User: A proline in a helix marks the site of interest on this target, a bacterial DUF2267 domain-containing protein. What suits a 79-residue minibinder there?

Target: MQQDQFIKQVQNRAHLPSRGDAEVATRAVLETLAERLAGNEAFQAAAQLPKGLAAYLQHEYAGTATKYTLDEFFQMVSQREGVELPQAVDHTRVVIEVLGEAISQGEINDIKVQLPPEFDAIFAGSQGEMKVKA

Starting binder: MSLSKVDREFLEMAAEYFEKNGKKELAELAREFLRTGSDESLSKLYAKFTEVKKTMSSWPGYAAVAYMIAWHEYSLRRQ

Predicted complex (target, then binder):
Amino acid sequence: MQQDQFIKQVQNRAHLPSRGDAEVATRAVLETLAERLAGNEAFQAAAQLPKGLAAYLQHEYAGTATKYTLDEFFQMVSQREGVELPQAVDHTRVVIEVLGEAISQGEINDIKVQLPPEFDAIFAGSQGEMKVKA
Amino acid sequence: MSLSKVDREFLEMAAEYFEKNGKKELAELAREFLRTGSDESLSKLYAKFTEVKKTMSSWPGYAAVAYMIAWHEYSLRRQ
């Protein structure tokens, strides 16, 4: 999936008024996810993405395994994006859904199993999307 | 924004969690909102989520999502 296509999918599904808003939402979610993941998982996902999106998963604190609870994860997305918490929840689920379509089924599953069970909630919108194969 | 089947399931799971963890009033409000969808039940549910969050720092993911769903729906209806 190309970067412009990824961002357009986020904009459409989250009903965002501009591509700039969708870019900021995508960055906020992917950077926070990268910090929550341990080891090389974020970098493995980044290897399957266009360079602009991959950079969000490879940012300075990627792979530090920062132990966000799911509530803290959403608060960090909200802070990075500059939106209220409900929008951060919605944008997180949308971006993760689009991510699951952009990377291999094996990689999105590896991310899922690395995260505590409470994080199943961020994948709720992406369950059926995994059937879309390249 | 209307509730999807998945979001309804998160509210149901949250109600079960809170019932089992000594927060029966929150569970009852979540179930009432699921049944009625009323502005009154939503307002009570959101207020109760906010109150309980002050005393419980760790929730399962579906409970945190349920809280954000209640906040989001409440905010949308008030605009």

Model: The structures and the effects on binding are all computed from predictions of the interface, not measured. The starting binder, which has no reliable placement on the target, is the initial running best.

User: What does F10Y/V65L do, in binder helices 1 and 4?

Model: Predicted affinity is lower, so the start stays. Both side chains grow, but neither design docks convincingly, leaving no contacts to explain the drop.

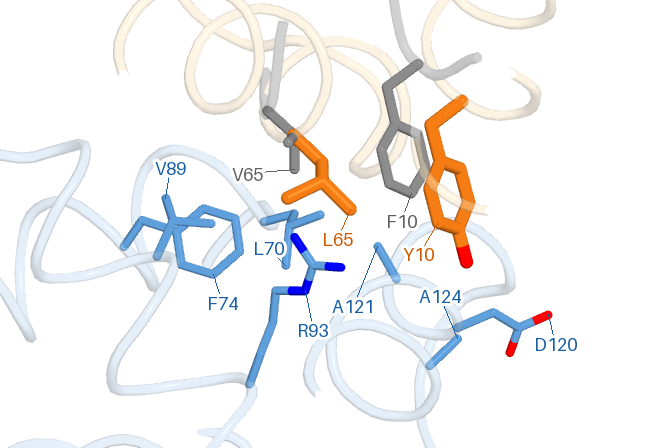
F10Y/V65L with target F74, R93 and A121; old side chains are gray, new ones orange and target residues blue. In every panel, a dashed line is a polar contact in that particular model; the description keeps to bonds found in a majority of the models.

User: And V6E/L42V, in helices 1 and 3?

Model: Predicted affinity rises sharply, and this mutant becomes the running best. A defined pose appears, with binder E6 against target A124, while binder V42 makes no lasting contact. Either mutation could be responsible.

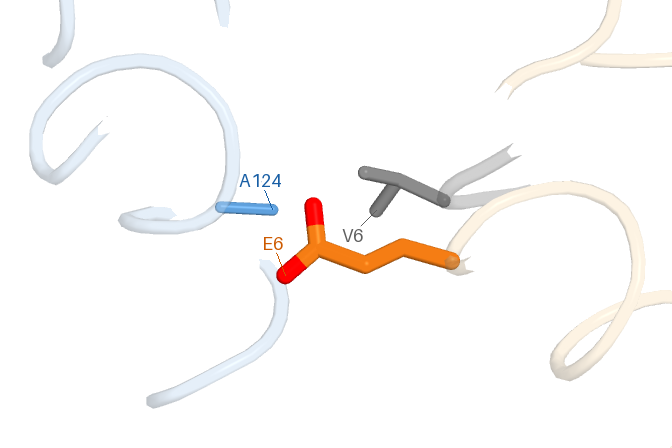
V6E with target A124.

User: What about V65R/W71T, both in helix 4?

Model: The pair is predicted to weaken binding greatly and is dropped. Binder V65 rests on target F74, and binder W71 covers target P86, Q87 and D90. The mutant has no dependable pose, plausibly from putting charge in a nonpolar contact, losing the broad ring, or both.

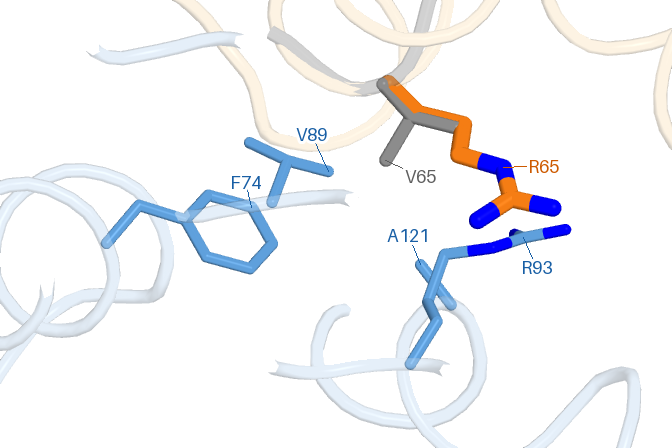
V65R overlaid on the earlier pose, with target F74, V89 and R93.

User: How does E6W fare?

Model: Predicted affinity falls, so glutamate stays. Tryptophan trades target A124 for G125, G128, E129 and M130, and hydrogen bonds to the G128 backbone. This wider contact does not explain the loss.

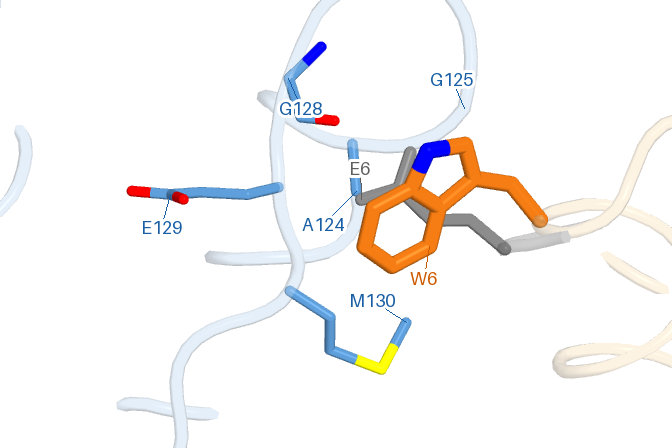
E6W with target A124, G125, G128, E129 and M130.

User: And E6L/Y74R?

Model: Predicted binding is improved, and both mutations carry forward. Binder L6 only grazes target A124 and M130, and binder position 74, in helix 4, has no persistent contact before or after. Leucine may suit those nonpolar neighbours better, though this pair cannot assign credit.

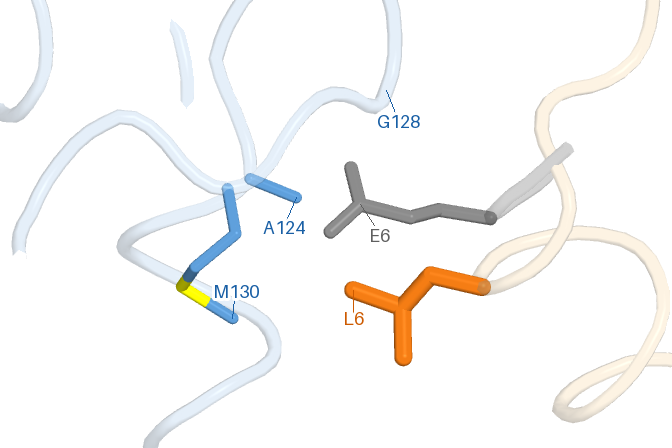
E6L with target A124, G128 and M130.

User: What happens with Y67M, in helix 4?

Model: Predicted affinity is far lower, and tyrosine stays. Binder Y67 lies against that proline, target P86, and with methionine the placement becomes uncertain. Aromatic rings stack well on proline, which a flexible chain probably cannot match.

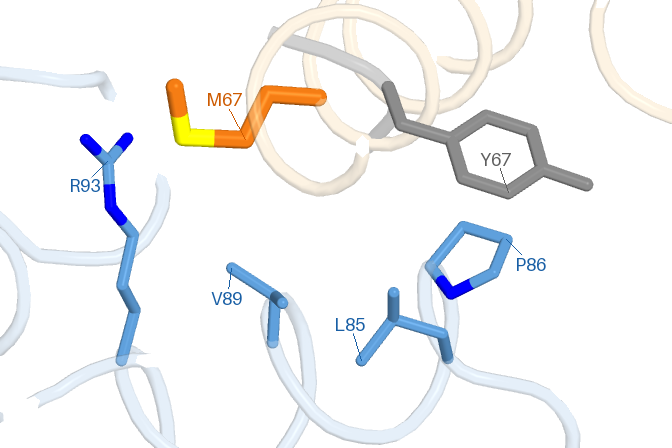
Y67M overlaid on the earlier pose, with target L85, P86 and V89.

User: What about L6E/K53R?

Model: Predicted binding is greatly reduced, so neither is kept. In the running best, binder L6 brushes target A124 and M130, while binder K53, in helix 3, leans on target L85. The mutant lacks a trustworthy pose, and either mutation might be the cause.

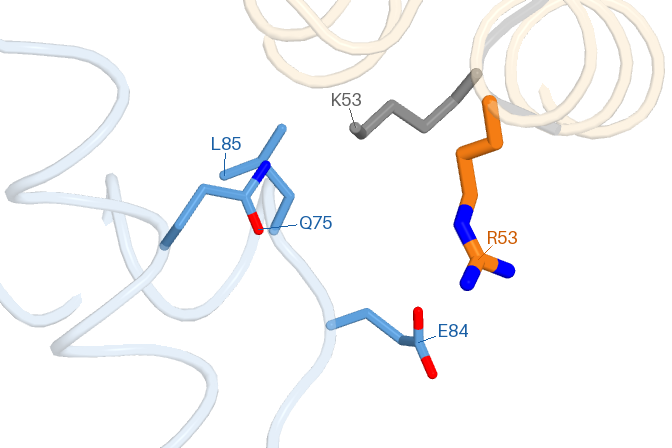
K53R overlaid on the earlier pose, with target Q75, E84 and L85.

User: And K53R alone?

Model: Predicted affinity falls steeply, and lysine stays. Arginine loses the contact with target L85, and the binder shifts. The charge is the same, so the flat, bulkier tip may be what fits poorly.

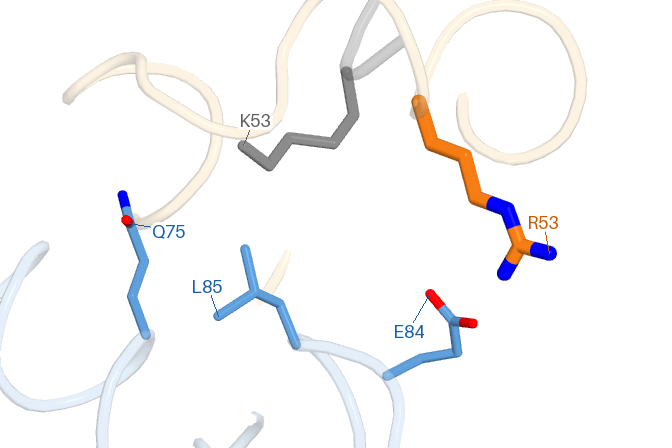
K53R with target Q75, E84 and L85.

User: And L6E alone?

Model: It is predicted to weaken binding greatly, so leucine stays. The light touch on target A124 and M130 gives way to an uncertain pose. Binder E6 allows a defined pose alongside Y74 but not R74, a dependence the contacts leave unexplained. This suggests that leucine drives the gain from E6L/Y74R.

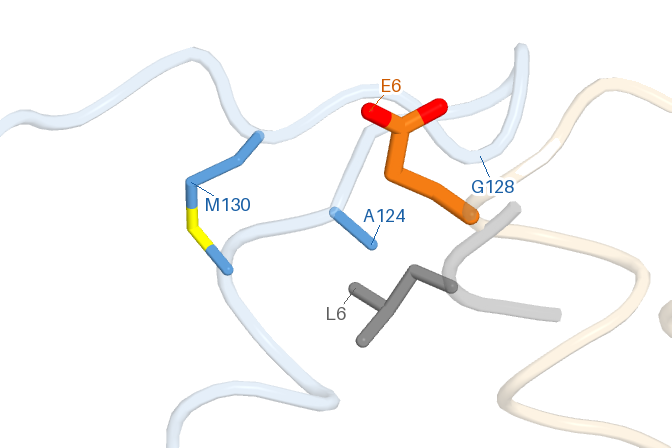
L6E overlaid on the earlier pose, with target A124, G128 and M130.

User: What does Y67M/W71L do?

Model: Predicted affinity is much lower, and the running best stands. The binder sits differently, with its M67 on target V89 and A121 and its L71 just reaching target R93. Both positions leave target P86, suggesting that their rings help set the orientation.

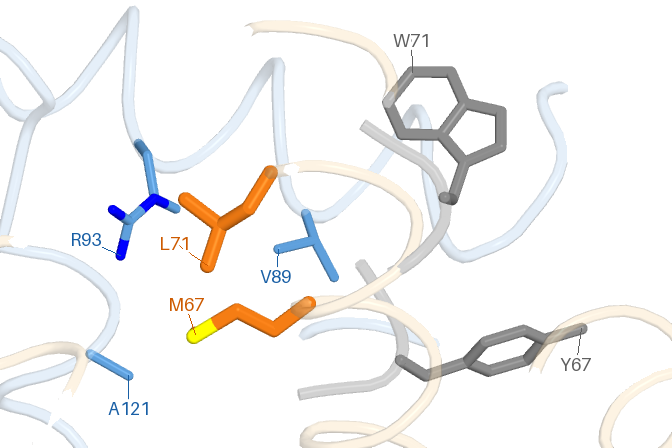
Y67M/W71L with target V89, R93 and A121, the old binder overlaid on the new pose.

User: How about F10L/S57L?

Model: Predicted binding is sharply reduced, and both are discarded. Binder F10 presses on target A121, and binder S57, in a loop, skims target Q75. The mutant cannot be placed reliably. Leucine may cover the small alanine less well, or its bulk may disturb the loop.

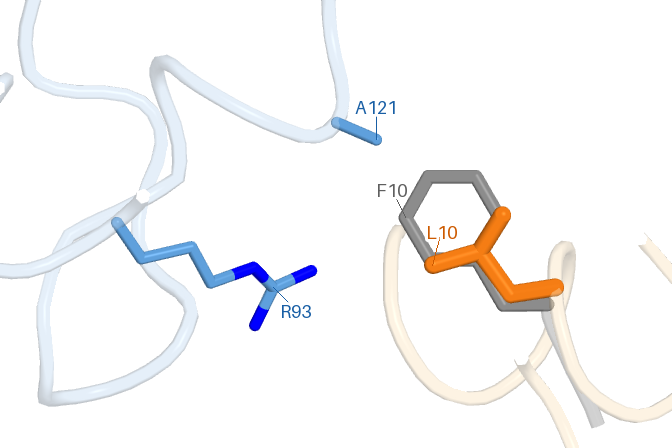
F10L overlaid on the earlier pose, with target R93 and A121.

User: And K53Y/G61M?

Model: Predicted affinity falls a long way, so neither carries forward. Binder K53 meets target L85, and binder G61, in helix 4, lightly touches target L70, D71, F74 and E118. No clear pose remains. Methionine may crowd that close approach, although replacing the lysine could be enough.

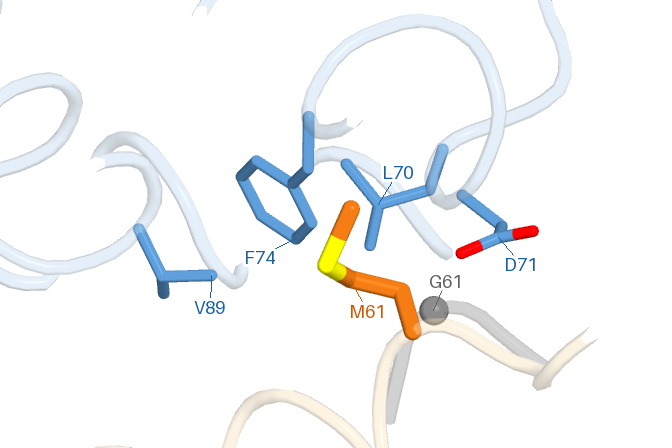
G61M overlaid on the earlier pose, with target L70, D71 and F74.

User: What about M68Y, in helix 4?

Model: It is predicted to strengthen binding, giving a new running best. Tyrosine contacts the same target residues as methionine: P86, V89, D90 and R93. Its rigid ring and hydroxyl may better match this partly nonpolar, partly charged surface.

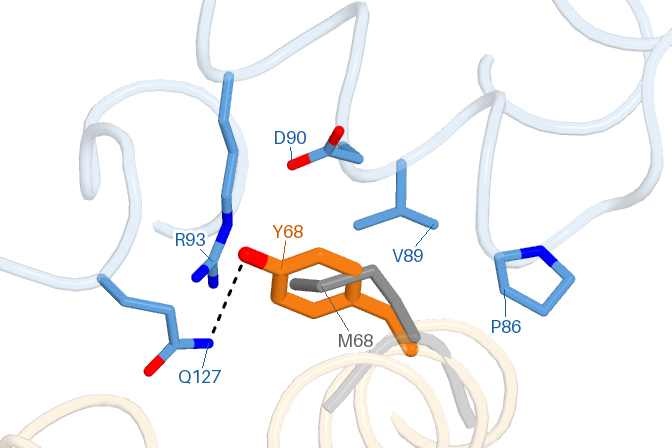
M68Y with target P86, V89, D90 and R93.

User: How does Y68A/H72R compare?

Model: Predicted affinity is far lower, so the running best holds. Binder A68 keeps target P86 and V89 but loses D90 and R93. Binder H72, in helix 4, has no stable contact, whereas R72 forms a salt bridge with target D90 and hydrogen bonds to target H15 and the R13 backbone. As the pose shifts, binder L6 and V65 settle on target A124 and V89 respectively, and binder A64 leaves target L85. The new bonds apparently cannot offset the lost packing.

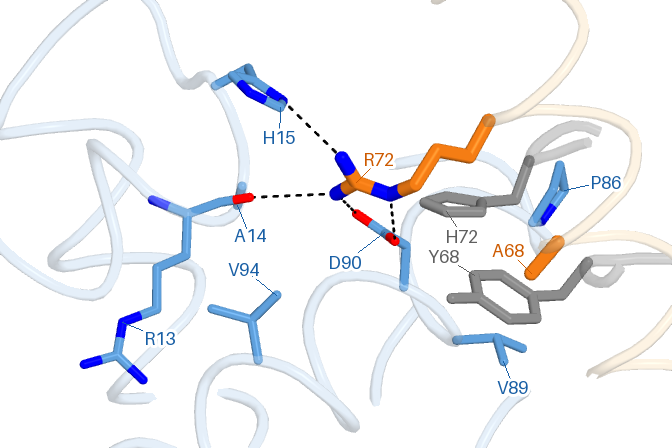
Y68A/H72R with target R13, H15, P86, V89 and D90.

User: What does S58A do, in the binder's loop?

Model: Predicted binding is greatly reduced, and serine stays. It only brushes target D71, yet with alanine the placement is unreliable. So faint a contact hardly explains this; the hydroxyl may support the loop's shape.

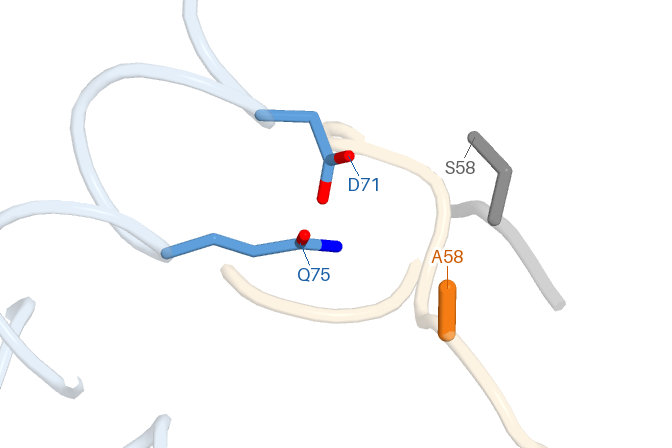
S58A overlaid on the earlier pose, with target D71 and Q75.

User: And P60K/Y67L?

Model: Predicted affinity falls sharply, and the pair is dropped. Binder P60, in the loop, grazes target D71, and binder Y67 rests on target P86. The mutant has no convincing pose. Losing the ring is a plausible cause, as with Y67M, but a looser loop could contribute.

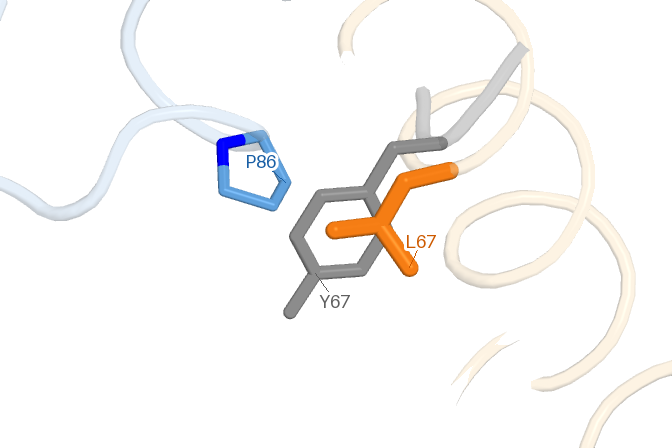
Y67L with target P86.

User: Which design comes out best overall?

Model: The mutant carrying V6L/L42V/M68Y/Y74R relative to the start, with far higher predicted affinity and a confidently modelled interface.

Its sequence: MSLSKLDREFLEMAAEYFEKNGKKELAELAREFLRTGSDESVSKLYAKFTEVKKTMSSWPGYAAVAYYIAWHERSLRRQ

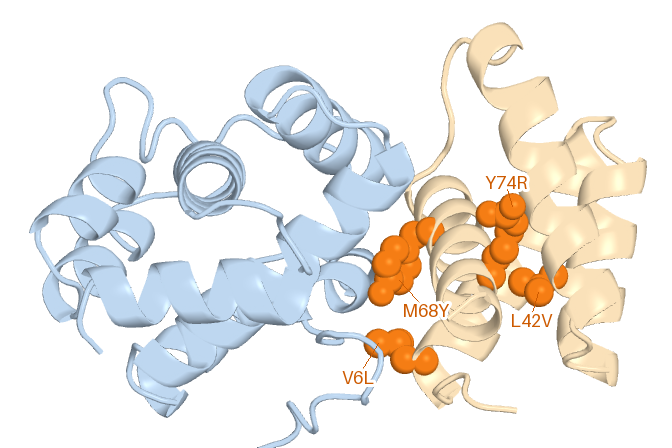
The final complex, with the target pale blue, the binder pale orange and side chains that differ from the start as orange spheres.

User: What does this target want from a binder?

Model: The predictions favor aromatic side chains on binder helix 4, with Y67, Y68 and W71 gathered around target P86. Binder Y68 extends over target V89, D90 and R93, and binder W71 over target Q87 and D90. Beside them, the binder's small nonpolar A64 and V65 meet target F74.

From helix 1, the predictions favor binder L6, which now lies on target D120, and F10, on target A121. Binder D7 forms a salt bridge with target R93, and binder S4 contacts target E129, though neither position is varied here. Lysine at binder position 53 and serine at 58 are also worth keeping, since even conservative replacements greatly lower predicted affinity.

The predictions argue against removing the helix 4 rings and against glutamate or tryptophan at binder position 6. Bulk at binder position 61 and charge at 65 also look risky, though that evidence comes only from paired mutations.